The target was a bacterial type I restriction enzyme endonuclease domain-containing protein.

Target sequence: MLRRDRRYRFALPPVFACNNVRYRQEQILKEKAFYDILVRVRDNHSFPYAEEKCITLAKEIAKLVNDKAQYADWSTRDDIKSQLNMDLTVLLYRNGYPPEWDEEVFEKVMEQAENFKKNENE

Starting binder sequence: SEEEKEEIDIISILYLLGLRELAKKLKLSKEEKKEAYRAARKAQEAMQKKGDPEKAIRLLEEVKPYIEKWEKRYLEMLRNQ

Predicted starting complex, target first:
């Protein structure tokens, strides 16, 4: 299913038939992808981390990635990638995510963010 | 106080980041990594329990010696290069 197939959003009230609805749906997809990363890392390493925290943290990760990924060449710039690594690490620590897996989360978040940026350019 | 909570947050984050960097730079043994993760979780717990500043500060005081120990070892490693 294509991301831009708007026919599948018809459950939304008619007052939301505008670019804000499409933007919100794209944001939800980004949040879901980061949520899936957090849950998969949690389940693969068998540690407790509450479902509601995964949701909240995923939203914060999406905000962080959007802020850093606004530059066209961000994925090849070591300074931006280092800043994202630091900011993501701090975000995970502040939200109680186990420090053992911060690098694995970062690697997966970067891969996903690159996929989002590639798809925006298409 | 909110200022105490903010200070505990900052110190906890600095300790967590410091442990992360030292573990990378020193190539700690398996047992030392377990020790570093225990210290890191104490710093994280202090941040989560900043509503009780005395308890949070005690947790951070337990972490500090690990950071000092590994920082000293890292400085010695650099001197011997």
């Amino acid at each position: 299913m294509l991301r831009r197939d708007r026919r599948y959003r018809f459950a939304l009230p008619p007052v939301f038939a505008c670019n804000n609805v499409r933007y919100r749906q794209e944001q939800i997809l980004k949040e879901k992808a980061f949520y899936d990363i957090l849950v998969r890392v949690r389940d693969n390493h068998s540690f407790p981390y509450a479902e509601e925290k995964c949701i909240t943290l995923a939203k914060e990760i999406a905000k962080l990635v959007n802020d850093k990924a606004q530059y066209a060449d961000w994925s090849t710039r070591d300074d931006i990638k280092s800043q994202l690594n630091m900011d993501l690490t701090v975000l995970l620590y502040r939200n109680g995510y186990p420090p053992e897996w911060d690098e694995e989360v970062f690697e997966k978040v970067m891969e996903q963010a690159e996929n989002f940026k590639k798809n925006e350019n298409e | 106080s909110e200022e105490e909570k903010e200070e505990i947050d900052i110190i906890s984050i600095l300790y967590l980041l410091g442990l992360r960097e030292l573990a990378k730079k020193l190539k700690l043994s398996k047992e030392e990594k377990k020790e570093a993760y225990r210290a890191a979780r104490k710093a994280q717990e202090a941040m989560q329990k900043k509503g009780d500043p005395e308890k949070a500060i005690r947790l951070l005081e337990e972490v500090k010696p690990y950071i000092e120990k590994w920082e000293k070892r890292y400085l010695e490693m650099l001197r011997n290069q």

All structures and effects on binding described here were predicted by computation, and none was measured.

The first step made three mutations in the binder's second helix: M47Q, Q48Y and K50D. M47 had rested against target R94, Q48 had grazed target G96, and K50 had no lasting partner. The variant was superior by the score and became the parent, the design on which further mutations were made. Y48 lay against target Y93 and R94, while Q47 and D50 made no steady contact. The new ring was conspicuous, but this step alone could not assign it the credit.

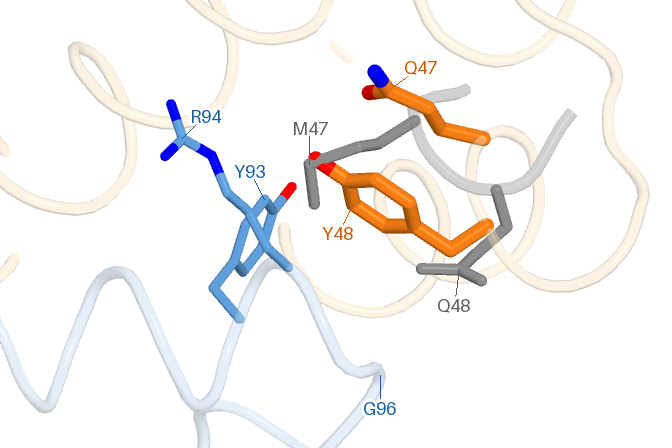
Q48Y and M47Q near target Y93, R94 and G96, with old side chains gray, new ones orange and target residues blue. Here and below, any dashes link polar atoms that lie close in one sampled model; only those that persist from model to model count as bonds in the text.

L17F, R20F and Y48W came next. In the parent, L17 touched target M86, T89 and V90; R20 hydrogen-bonded to target N85 and T89 and formed salt bridges with D102 and E103; and Y48 met target Y93 and R94. By the score, the result was far inferior. No reliable binding pose emerged. Three larger aromatic groups may have crowded the interface, and phenylalanine could not replace arginine's charge.

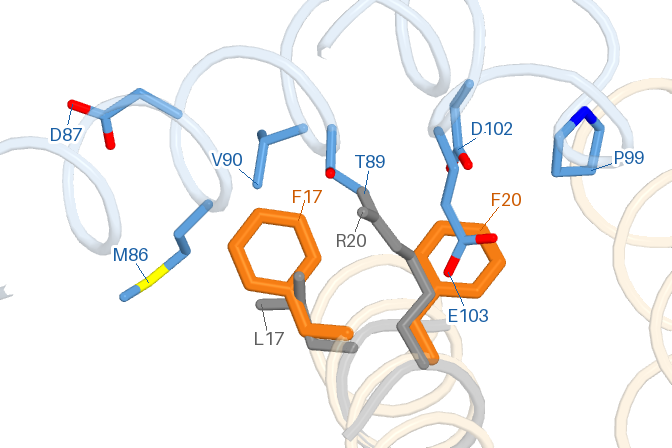
R20F and L17F overlaid on the parent's pose, near target M86, T89, V90, D102 and E103.

The third step combined D9E, R38K and I67V. D9 had formed a salt bridge with target R94, R38 had brushed target E100, and I67, in the third helix, had no steady target contact. This combination scored as inferior. E9 kept the salt bridge, but binder I13 lost contact with target R94, and binder L16 and R20 stopped packing against target T89. The longer acid may have shifted the first helix, although the other mutations could have contributed.

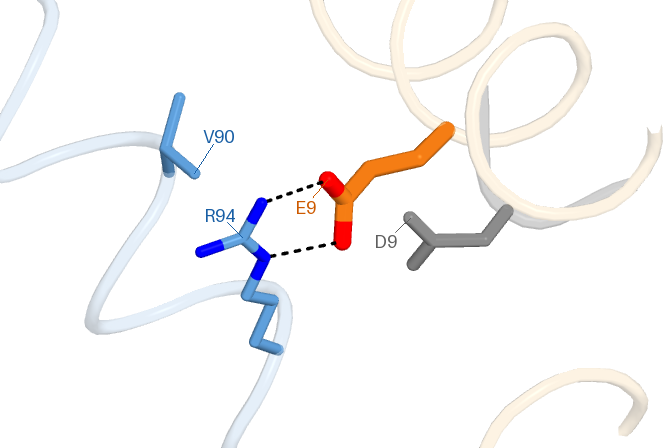
D9E beside target V90 and R94.

S12Y, Y37H and Y48T altered both contacting helices. S12 had lain against target Y93, Y37 against target E100, and Y48 against target Y93 and R94. The variant proved far inferior by the score and could not be placed on the target with confidence. A bulky ring at position 12 may have lacked room, while the smaller residues at 37 and 48 offered less packing surface.

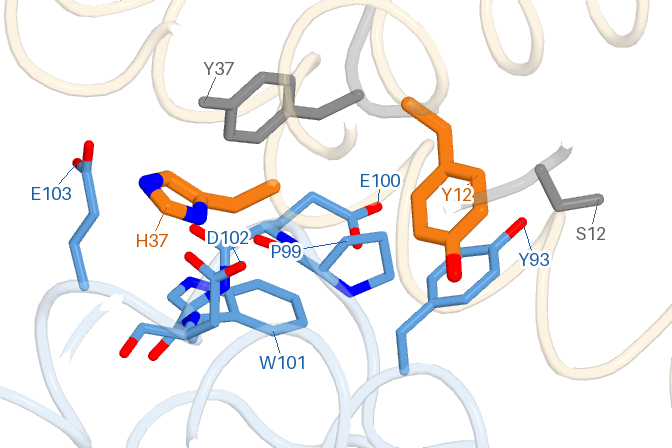
Y37H and S12Y overlaid on the parent's pose, near target Y93, P99 and E100.

The fifth step introduced L16M, R20M and A40G. L16 had touched target T89 and Y93, R20 had paired with target D102 and E103, and A40 had only just reached target Y93 and P99. The score marked this design as far inferior, and its pose was uncertain. Removing the positive charge beside two target acids was a plausible cause, as with R20F, though glycine could also have destabilized the second helix.

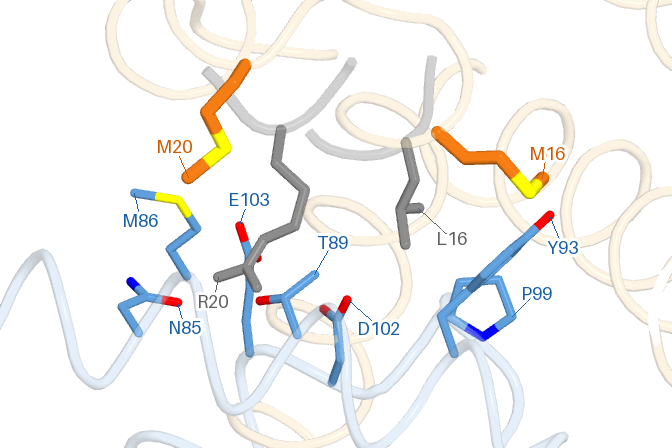
R20M and L16M overlaid on the parent's pose, near target T89, Y93, D102 and E103.

K24E, Y37A and Y48S were then made together. K24 had no steady partner in the parent, whereas Y37 leaned on target E100 and Y48 on target Y93 and R94. The outcome was far inferior by the score, with no dependable model of the complex. Two rings had gone, and the new acid might have repelled target E103, which binder K24 had paired with in the starting design.

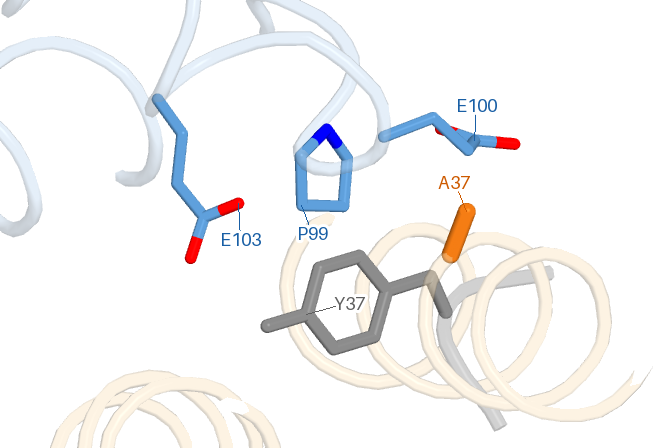
Y37A overlaid on the parent's pose, near target P99, E100 and E103.

The single mutation Y48Q restored the original glutamine, removing the ring that lay against target Y93 and R94. It was superior by the score, and this design became the parent. Q48 hydrogen-bonded to the backbone of target Y93, and binder D9 and S12 gained hydrogen bonds to the same residue. A polar amide apparently suited this site more than a ring did. Since only M47Q and K50D now separated the parent from the start, the first gain could be traced to one or both of them, although their contacts did not explain it.

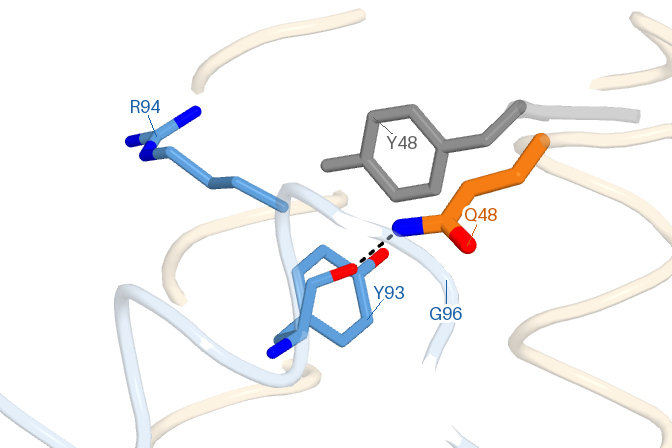
Y48Q beside target Y93, R94 and G96.

The eighth step, Q44F, replaced a glutamine that touched target Y93 and hydrogen-bonded to the backbone of target Y97. This one mutation left the design far inferior by the score. F44 spread over target Y93, G96 and P99, but its side chain could make no such hydrogen bond. The exposed backbone of this target loop probably needed a polar partner more than a hydrophobic cover.

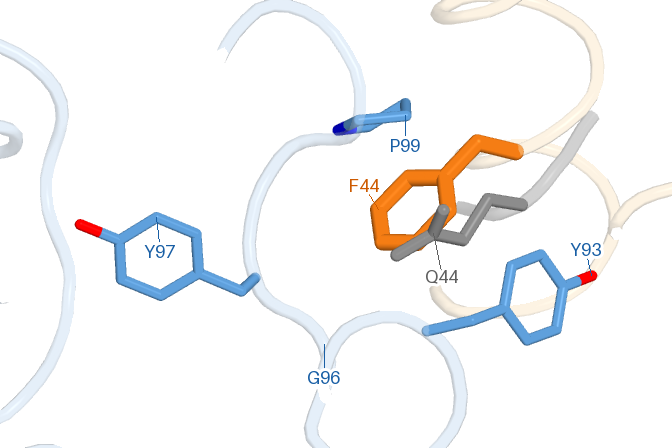
Q44F among target Y93, G96, Y97 and P99.

K25E reversed the charge of a first-helix residue that had no lasting contact with the target. By the score, the variant was far inferior. E25 found no partner either, so direct contacts did not explain the result. Elsewhere, binder K33 lost a salt bridge to target E103, and a hydrogen bond to the target Y93 backbone passed from binder Q48 to Q44. Longer-range repulsion from the target's acids was one possibility.

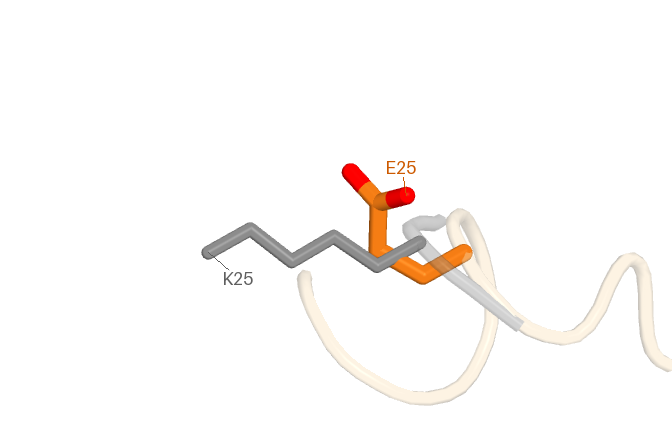
K25E on the binder, with no target residue near enough to be drawn.

The tenth step joined A40M, Q44F and E45D. A40 had skimmed target P99, Q44 had bonded to the target Y97 backbone, and E45 had no steady partner. Together they were inferior by the score. F44 contacted target Y93 and the whole stretch from G96 to P99, while M40 and D45 added almost no contact. The setback was smaller than with Q44F alone, but broad packing again seemed a poor substitute for the hydrogen bond.

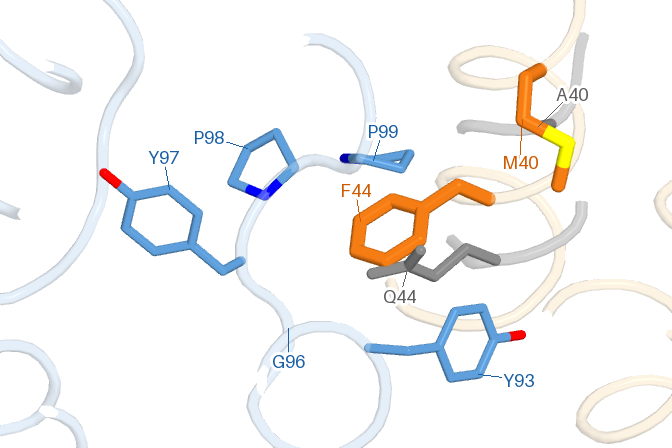
Q44F and A40M near target Y93 and the loop from G96 to P99.

D9M, R20K and A40M followed. D9 had made a hydrogen bond to target Y93 and a salt bridge to R94; R20 had bonded to target N85, T89 and D102; and A40 had scarcely met target P99. Superior by the score, this variant became the parent. M9 lay along target Y93 and R94, M40 also reached that tyrosine, and K20 paired with both target D102 and E103. Binder I13 and L16 regained packing as well. A nonpolar enclosure for the target's tyrosine, with the charge at 20 preserved, probably helped, but no mutation was isolated.

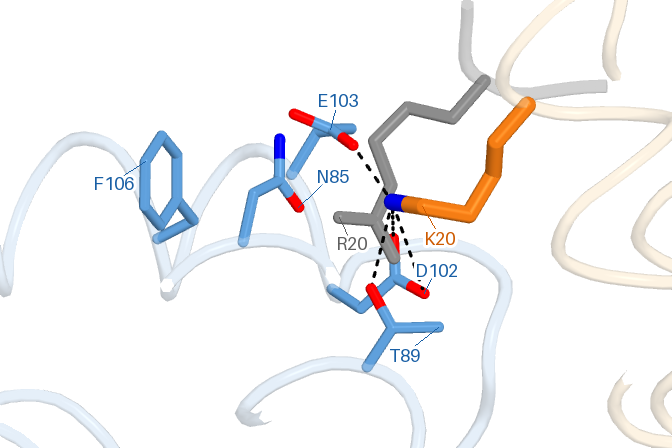
R20K near target N85, T89, D102 and E103.

The twelfth step comprised L17K, R41D and Q48L. L17 had touched target M86 and T89, R41 had stretched across target P98 and P99 to pair with E100, and Q48 had hydrogen-bonded to the backbone of target Y93 and G96. The design scored as far inferior. K17 retained only target M86, D41 put a negative charge near target E100, and L48 made only glancing contacts. Charge repulsion and lost hydrogen bonds were both likely costs.

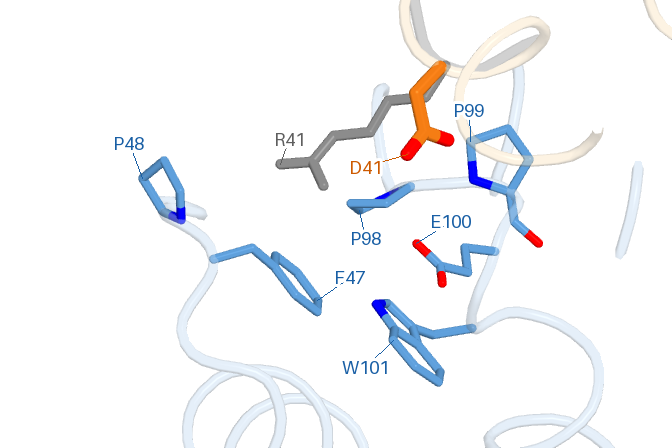
R41D near target P98, P99, E100 and W101.

M9E, M40V and R41N changed the two methionines flanking target Y93 and the arginine paired with target E100. Relative to the parent, the result was inferior by the score. E9 gained a salt bridge to target R94 as binder E6 lost its own, and V40 still touched target Y93. N41 kept contact with the target's P98 and P99 but not E100. That missing ion pair may have mattered, as may the loss of binder L16's contact with target Y93.

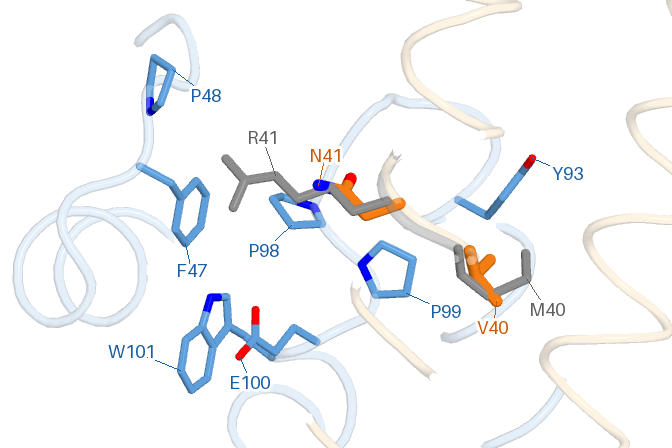
R41N and M40V near target Y93, P98, P99 and E100.

The next mutations were I10H, M40T and R41I. I10 had lightly touched target R94, M40 had rested on target Y93, and R41 had spanned target P98 to E100. The score placed the variant as far inferior, and no trustworthy pose was found. Isoleucine could not supply the salt bridge, and two adjacent beta-branched residues may have weakened the second helix.

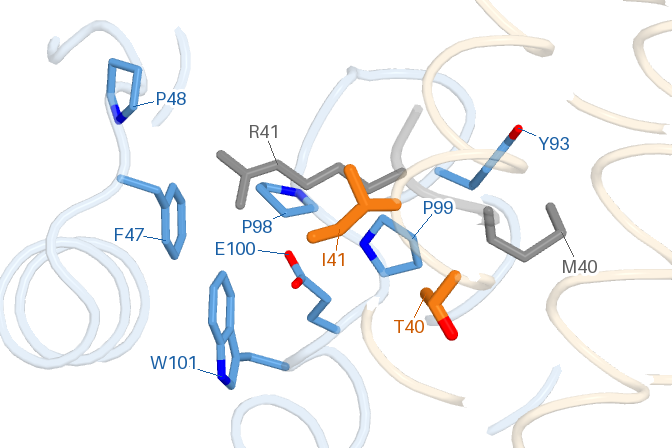
R41I and M40T overlaid on the parent's pose, near target Y93, P98, P99 and E100.

The fifteenth step made E6K, I10K and E21F in the first helix. E6 had formed a salt bridge with target R94, I10 had brushed the same arginine, and E21 had no steady contact. The design was about level with the parent by the score and was not kept. None of the new residues engaged the target steadily, which suggested that this peripheral salt bridge was dispensable.

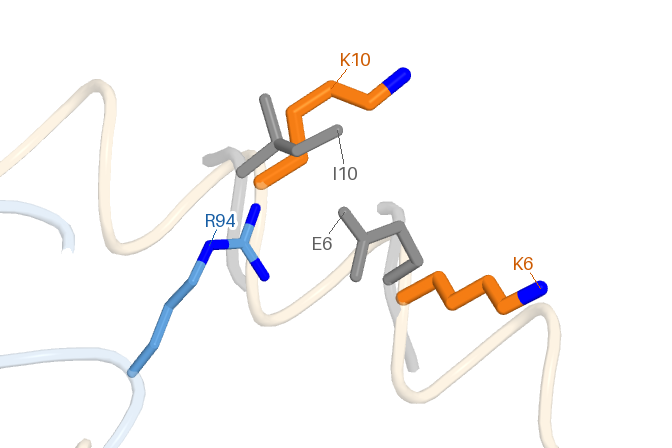
E6K and I10K near target R94.

Q44I replaced the glutamine that now hydrogen-bonded to the backbone of target Y93 and Y97 and packed against Y93 and G96. The mutation was inferior by the score. I44 touched only target Y93, and new bonds elsewhere did not make up the difference. As with phenylalanine, the likely cost was leaving the target's backbone without the amide.

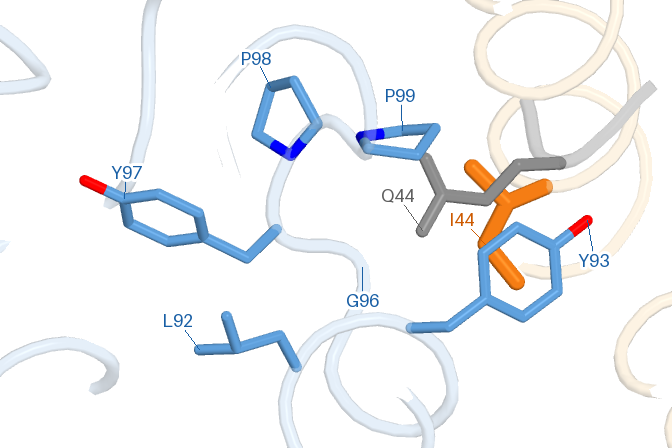
Q44I among target Y93, G96, Y97 and P99.

S12D put an acid in place of a serine that lay against target Y93. By the score it was roughly equivalent, and the parent stood. D12 added a hydrogen bond to that tyrosine, and binder K33 and Y37 gained bonds to target E103. The cost of stripping water from the carboxylate may have offset these additions.

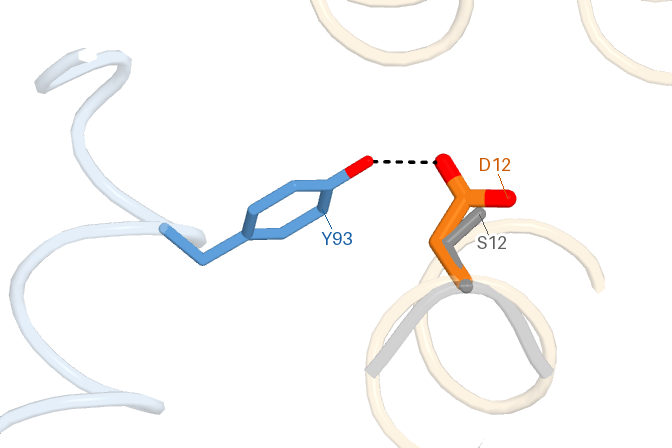
S12D beside target Y93.

The best design overall came from the eleventh step. It carried D9M, R20K, A40M, M47Q and K50D, was far superior to the start by the score, and had a confidently predicted interface.

Final binder sequence: SEEEKEEIMIISILYLLGLKELAKKLKLSKEEKKEAYRAMRKAQEAQQKDGDPEKAIRLLEEVKPYIEKWEKRYLEMLRNQ

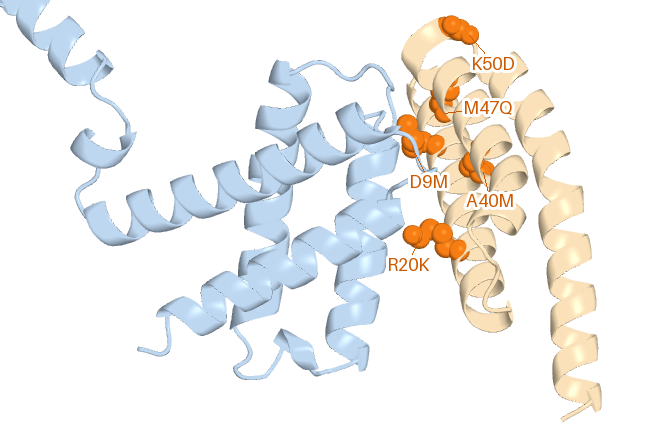
The whole final complex, with the target pale blue, the binder pale orange and side chains that differ from the start as orange spheres.

The predictions favored a binder that surrounded target Y93 with nonpolar side chains, here M9, I13, L16 and M40, with a small residue at 12 and with L17 extending the packing to target M86 and T89. They favored glutamines at binder positions 44 and 48 for hydrogen bonds to the target's backbone, the interface preferences most directly supported by single mutations. They also favored positive charges facing the target's acids, with binder K20 at target D102 and E103, and binder R41 beside Y37 at target E100, though this evidence came from combined mutations.

The changes to avoid, by these predictions, were hydrophobic replacements for the two glutamines, loss of the positive charge at 20 or 41, and an acid at 25 or 41. Extra contacts alone did not ensure stronger predicted binding, especially when they displaced a hydrogen bond to the target's backbone.